The target is an archaeal Roadblock/LAMTOR2 domain-containing protein.

Target sequence: MNDQAVQMLEKILDINENIYGVALIDGKGKVLAQTGNWDIRKDAPGVLATWNANQGSVSILGIRYIVVENIPERLIATNPTGKGHVIALTAGPAKLVVYINPAIGPTQVLNDVYMSALRLAKVL

Starting nanobody, numbered sequentially along its chain: QVQLQESGGGLVQAGGSLRLSCAASGSTSGIDRMGWYRQAPGKQRELVAAISSSGYTSYANSVKGRFTISRDNAANTVYLQMNSLKPEDTAVYYCNVRVSDNGPLLERYWGQGTQVTVSS

The predicted pose of the binder on its target:
Amino acid sequence: MNDQAVQMLEKILDINENIYGVALIDGKGKVLAQTGNWDIRKDAPGVLATWNANQGSVSILGIRYIVVENIPERLIATNPTGKGHVIALTAGPAKLVVYINPAIGPTQVLNDVYMSALRLAKVL
Amino acid sequence: QVQLQESGGGLVQAGGSLRLSCAASGSTSGIDRMGWYRQAPGKQRELVAAISSSGYTSYANSVKGRFTISRDNAANTVYLQMNSLKPEDTAVYYCNVRVSDNGPLLERYWGQGTQVTVSS
């Protein structure tokens, strides 16, 4: 993995305490970088498949998330039993995927996730 | 459970230095990142610096070049060396540890805070 990219992802966790994990994936579902606490390499292709095929749910690390928004710019999914949320955003040629604290609404972190995706897009 | 004990705060004149320490105890095996945050009166808590178990660091722009974070993994202790202190650095400084436990769940623990006051 690219150490600089990992450092940028780890800073996202530092800046917003409600973001619990971050991964950067390419258009084929390969993980380019991820925070060490959240290894989604096995599930990342499923995130893209769900987003691209407008499927109703995605499973990551054994947690099922129900899709509540799917547009070309972003995917938002939530676990209905309080196990968290996932947002995926386009970051230039890559996709930024984040795991979010179940205690808040997923849109409360959306601005920080969006700004992080913009910063990453500038260097990818 | 993780318990945190901060030390090293106090009153210092502008231009001075302080070194903060925070020791973690309890269920410490899962700690993957340690850091310092601060909160000034009437402001939101903000990141100051963080460091991973492998030594990767991040800093707020306002403290780069003046503050240095380090950690002793064997002692589960994080340090913040604060040089060239300014009155705007006045805040309660909180230690935070991030525990990667149970896969997708990420827990954070906070210290009770230590006051840093920088007089002009």

All structures and binding effects here are computed rather than measured, and may be mistaken.

The first variant is Y56I/S58L/L106M/R108Y. In the binder's CDR2, Y56 hydrogen-bonds to target D3 and S58 to target D14. In CDR3, L106 lies against target Y20 and N37, while R108 bonds to the backbone of target L13 and E17. When these mutations are introduced, the predicted complex is far weaker. No reliable pose emerges, and no single mutation can be blamed. The starting design remains the incumbent, the best so far.

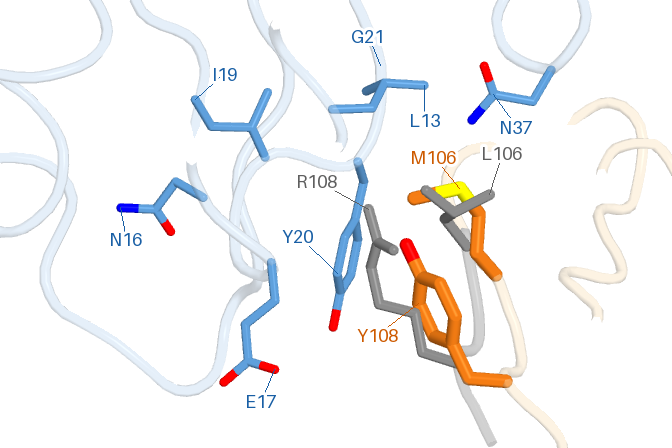
L106M and R108Y near target L13, E17, Y20 and N37, with old side chains gray, new ones orange and target residues blue. Each close-up shows one of several predicted models, with close polar atoms joined by dashes; some don't hold up in repeat predictions, and the text doesn't count them.

R108N alone shortens the arginine that rests on target E17 and reaches the nearby backbone. Provided this mutation is present, the binder's hold is expected to loosen greatly. Again the pose is uncertain. Asparagine may be too short to anchor CDR3 in this setting.

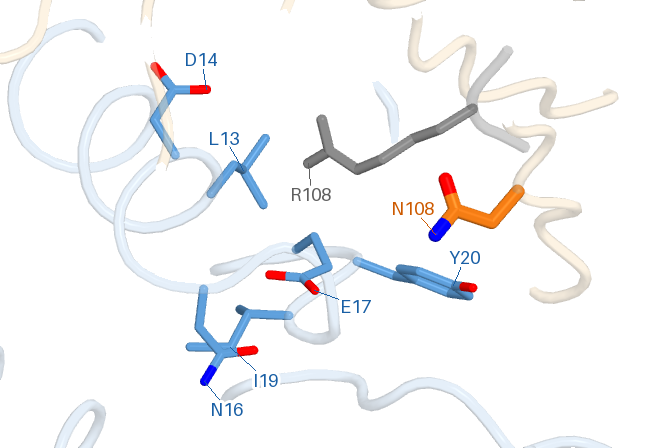
R108N beside target L13, E17 and I19.

D32R reverses the charge of a CDR1 residue with no consistent target contact. Taken alone, it may well bind far less tightly than the incumbent, according to the prediction. The model finds no dependable pose, and the contacts offer no explanation.

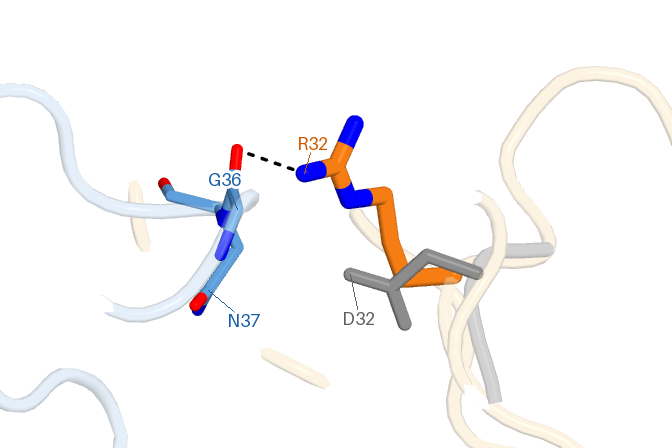
D32R near target G36 and N37.

R98K changes a CDR3 arginine that forms a salt bridge with target E10 and touches L13. This variant probably binds better, as modelled, and becomes the incumbent. The pose shifts: K98 lies against target L13 and Y20 and bonds to the backbone of G36. Binder G30 gains a backbone bond to target N37, binder Y37 loses its bond to target D14, and binder D32 ends up near the like charge of target E10. The slimmer lysine may allow a better overall seating.

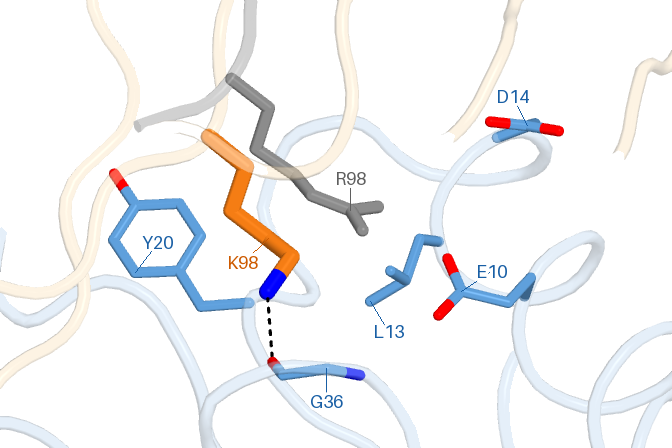
R98K among target E10, L13, Y20 and G36.

Next comes S58T/D101R/L105G/R108N. S58 bonds to target D14, D101 has no lasting contact, L105 touches target I63 and K83, and R108 now bonds to the backbone of target L13, E17 and I19. With these mutations, the computed complex is much weaker, so the incumbent stays. T58 touches target K11 but loses the D14 bond, R101 finds no partner, G105 only grazes the surface, and N108 keeps just the E17 backbone bond. Several losses plausibly add up.

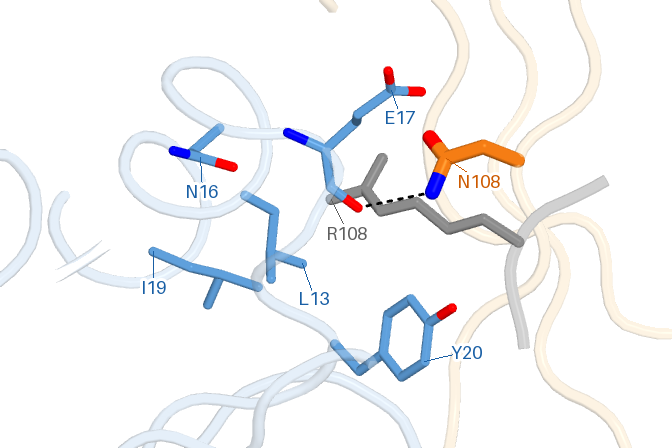
R108N near target L13, E17, I19 and Y20.

D32Y replaces the aspartate that now touches target G36 and sits close to E10. The hold is predicted to tighten greatly, and D32Y joins R98K in the incumbent. Y32 hydrogen-bonds to target E10 and the G36 backbone, with its ring against E10, G36 and N37. Binder Y37 also regains its bond to target D14. Tyrosine seems to relieve repulsion while filling the space between the target's helix and loop. Removing the negative charge may not be the whole story, since arginine fared badly here, albeit before R98K.

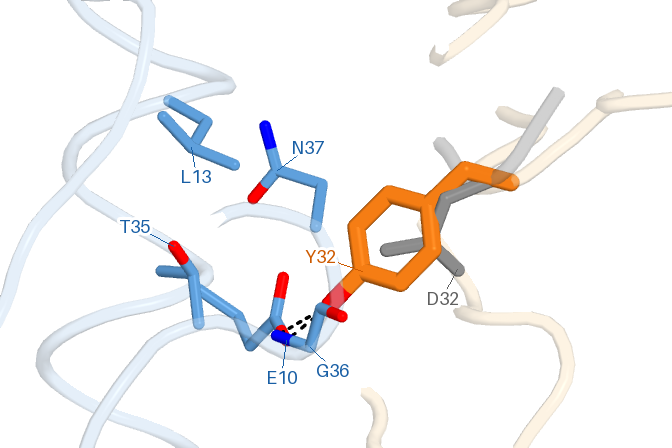
D32Y among target E10, G36 and N37.

In Y56K/S100N/L105N/R108T, the outgoing Y56 bonds to target D3 and covers V6 and Q7. S100 brushes target N37, L105 rests on target Y20, and R108 holds the target backbone around E17. This combination may well bind much less tightly, by the prediction, and is dropped. N100 gains a bond to the target's N37 backbone, but K56 retains only V6, and N105 and T108 hardly reach the target. One new bond apparently cannot repay the lost ring contacts and backbone bonds.

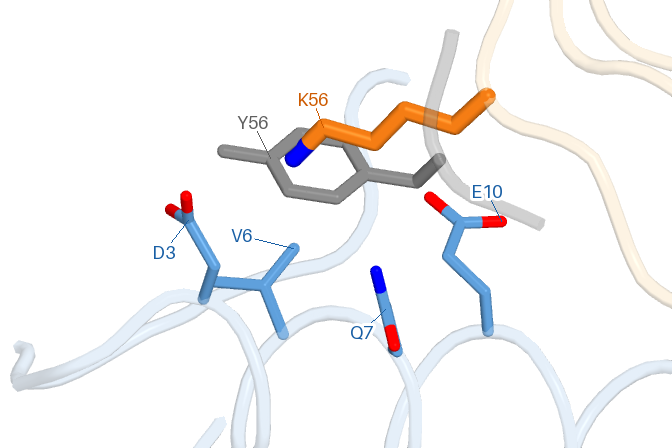
Y56K beside target D3, V6 and Q7.

L105R puts a charge on the CDR3 position that leans on target Y20. The variant is predicted to bind about equally, and the incumbent is kept. R105 leans on the same ring, probably because arginine's long stem can stand in for leucine while its charge stays exposed.

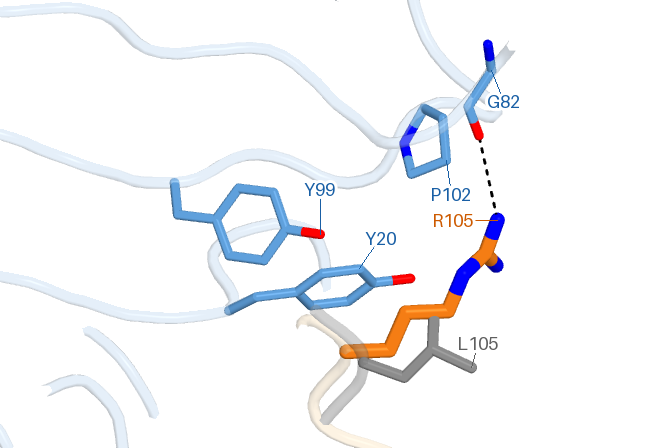
L105R near target Y20 and Y99.

R108N is now tested on the incumbent carrying D32Y/R98K, where the arginine still bonds to the backbone of target L13, E17 and I19. When it is introduced, the modelled complex is far weaker. N108 touches target Y20 instead, the pose moves, and binder Y32 loses its bonds to target E10 and G36. With this CDR3, the arginine appears to keep the whole binder in register, so it stays.

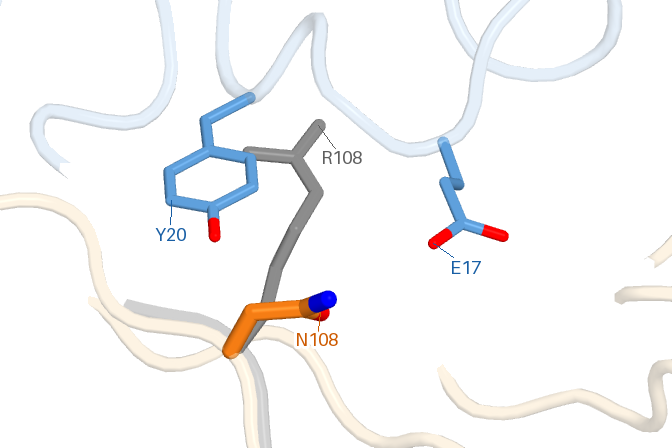
R108N near target E17 and Y20, with the old binder laid onto the new pose.

L106W enlarges a CDR3 residue nestled against target L13 and Y20. With tryptophan present, the hold is expected to loosen, and leucine is retained. W106 touches target Y20 and N37 but no longer L13, and binder K98 loses L13 too. The ring may be too bulky to sit where leucine does.

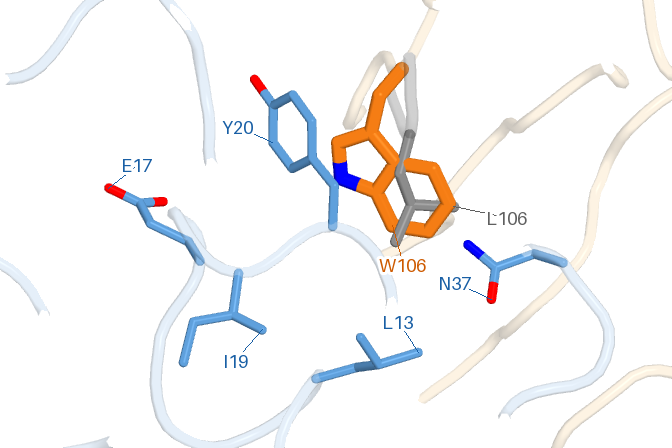
L106W among target L13, Y20 and N37.

R108L exchanges the arginine that bonds to the target backbone around E17 for a hydrophobic side chain. On its own, it is predicted to bind less tightly than the incumbent and is not kept. L108 lies against target E17 and Y20, but its side chain cannot donate hydrogen bonds. That surface contact may explain why the setback is smaller than with asparagine alone.

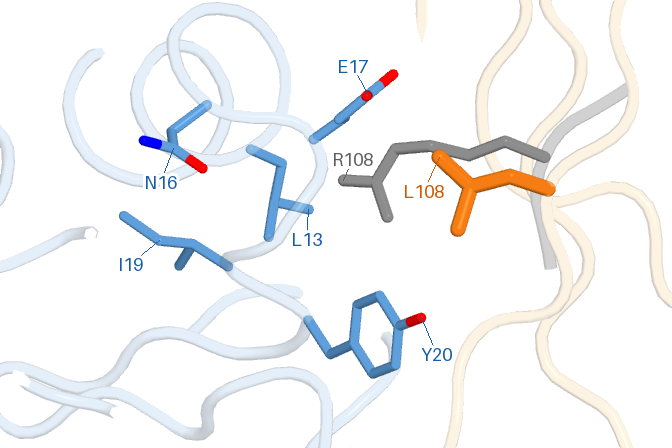
R108L beside target E17, I19 and Y20.

L106N makes the residue facing target L13 and Y20 polar. This variant probably binds worse, as computed, leaving the incumbent unchanged. N106 keeps Y20 and bonds to target N37, yet gives up L13, while binder R108 loses its bond to the L13 backbone. Tryptophan and asparagine both forfeit L13, which suggests that leucine's fit there matters more than a new contact with N37.

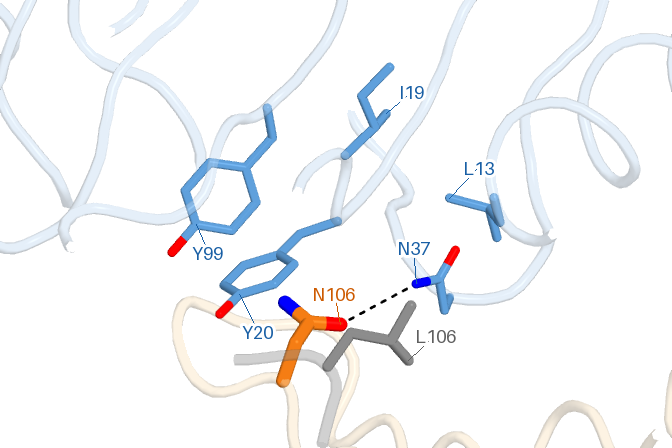
L106N near target L13, Y20 and N37.

A50H enlarges a CDR2 residue that only skims target D14. When histidine is introduced, the predicted complex is much weaker, so alanine stays. H50 does hydrogen-bond to D14, while binder L47 loses its contact with target K11. These changes do little to explain so large a drop. Crowding is possible, since binder R33, Y37 and S58 already surround D14.

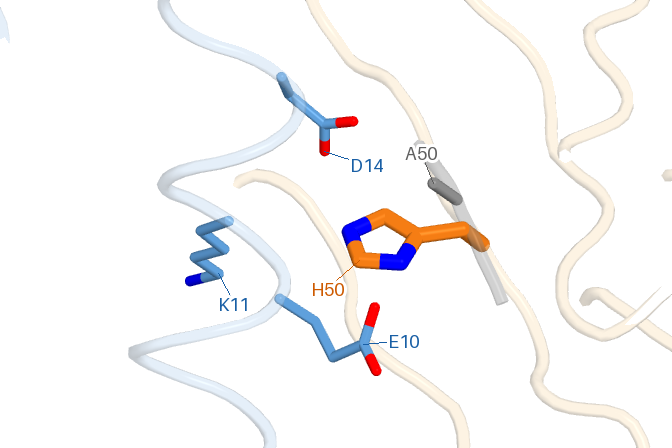
A50H near target E10, K11 and D14.

Y32K/R33L/Y56H/T57G alters CDR1 and CDR2 together. Y32 links target E10 to G36, R33 forms salt bridges with target E10 and D14, Y56 bonds to target D3, and T57 grazes target Q7. With these mutations present, the hold is predicted to loosen sharply, and the variant is discarded. No trustworthy pose results, plausibly because so much of the contact with the target's helix is changed at once.

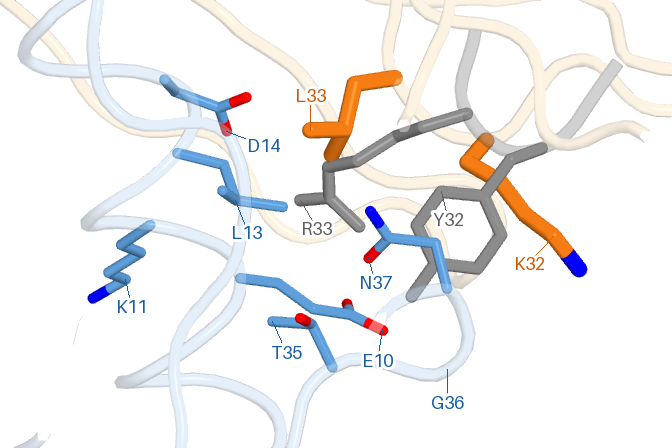
Y32K and R33L near target E10, D14 and G36.

Y32L/S100G/P104F/L106V replaces the tyrosine bonded to target E10 and G36, along with CDR3 residues at target N37 (binder S100), I63 and Y99 (binder P104), and L13 and Y20 (binder L106). The set may well bind far less tightly, the model suggests, and the incumbent stands. The binder's placement is unresolved. Leucine cannot reproduce the hydrogen bonds of Y32, but its share of the loss is unknown.

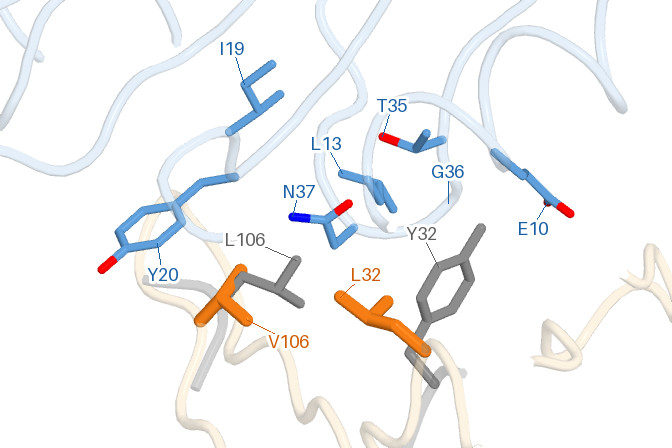
Y32L and L106V near target E10, L13, Y20 and G36.

Y32T/K98R/P104F/L106P revisits binder Y32, P104 and L106, with those same contacts, and reverts K98, which now touches target L13 and pairs with D14. This variant is predicted to bind much worse and is set aside. R98 forms salt bridges with target E10 and D14, but binder R33 loses its bridge to E10. T32 no longer engages the target, F104 just brushes target N37, and P106 keeps only target Y20. The added salt bridge seems a poor trade for the lost close contacts.

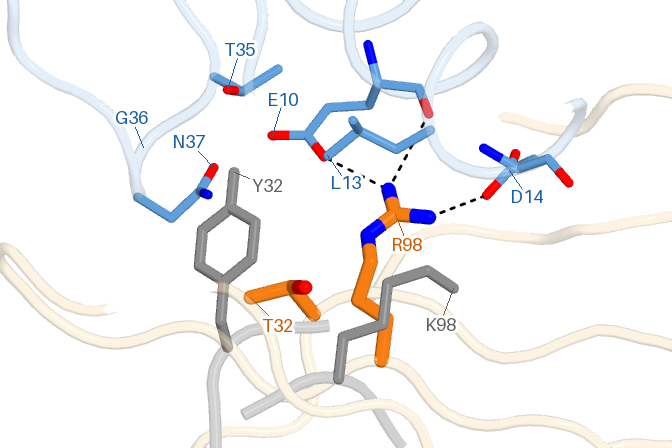
K98R and Y32T near target E10, L13, D14 and G36.

G103H/P104A/L105R/R108N remodels CDR3. G103 has no regular contact, P104 rests on target I63 and Y99, L105 lies on target Y20, and R108 bonds to the target backbone around E17. When these mutations are introduced, the computed complex is tighter, and this becomes the incumbent. H103 bonds through its backbone to target Y99. A104 does likewise to target N37 and touches W38, while R105 stays on target Y20 and N108 rests against target E17. Binder K98 swaps its D14 salt bridge for a bond to the target's L13 backbone.

Earlier, L105R alone made little difference and R108N alone was very costly, so the changes at 103 and 104 probably matter, though neither is isolated. Replacing proline frees a backbone NH and may let the loop settle differently, making the arginine anchor dispensable.

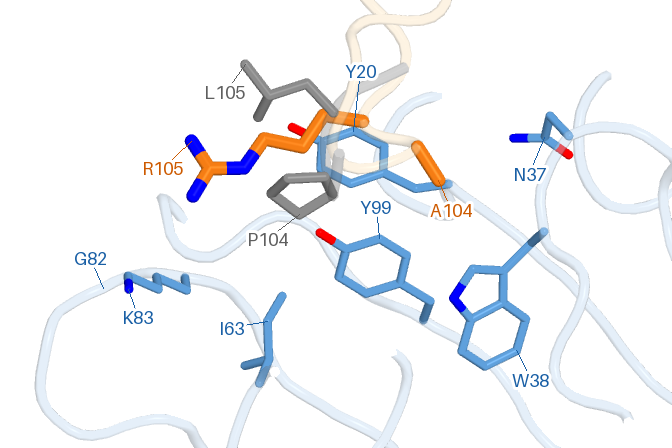
P104A and L105R near target Y20, N37, W38 and Y99.

The best design overall carries D32Y/R98K/G103H/P104A/L105R/R108N. It is predicted to bind far better than the start, with a confidently modelled interface.

Final sequence: QVQLQESGGGLVQAGGSLRLSCAASGSTSGIYRMGWYRQAPGKQRELVAAISSSGYTSYANSVKGRFTISRDNAANTVYLQMNSLKPEDTAVYYCNVKVSDNHARLENYWGQGTQVTVSS

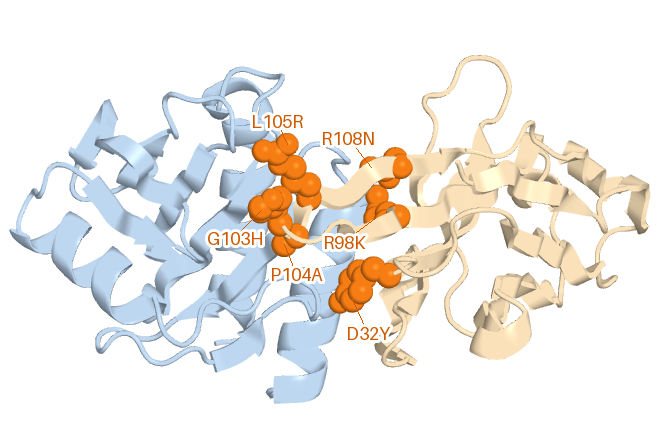
The whole final complex, with the target pale blue, the binder pale orange and side chains that differ from the start as orange spheres.

For this target, the predictions favor a binder that grips the helix from D3 to D14 and extends onto Y20 and the G36 to W38 loop. The clearest gain comes from tyrosine at binder position 32, a neutral ring that hydrogen-bonds to both target E10 and G36. Lysine is favored over arginine at 98, next to target L13. Along the helix, the best design keeps binder R33 against acidic E10 and D14, Y37 and S58 bonded to D14, L47 on K11 and D14, and Y56 over D3, V6 and Q7, although none of these is tested singly.

In CDR3, the predictions favor leucine at 106 against target L13 and Y20, and accept leucine or arginine at 105. Position 108 needs arginine's reach to the target backbone in the original loop, and asparagine succeeds only alongside H103, A104 and R105. They argue against a charged residue at 32, histidine in place of the small A50, and tryptophan or asparagine at 106. An extra hydrogen bond or salt bridge is not expected to help when it disturbs the contacts around it.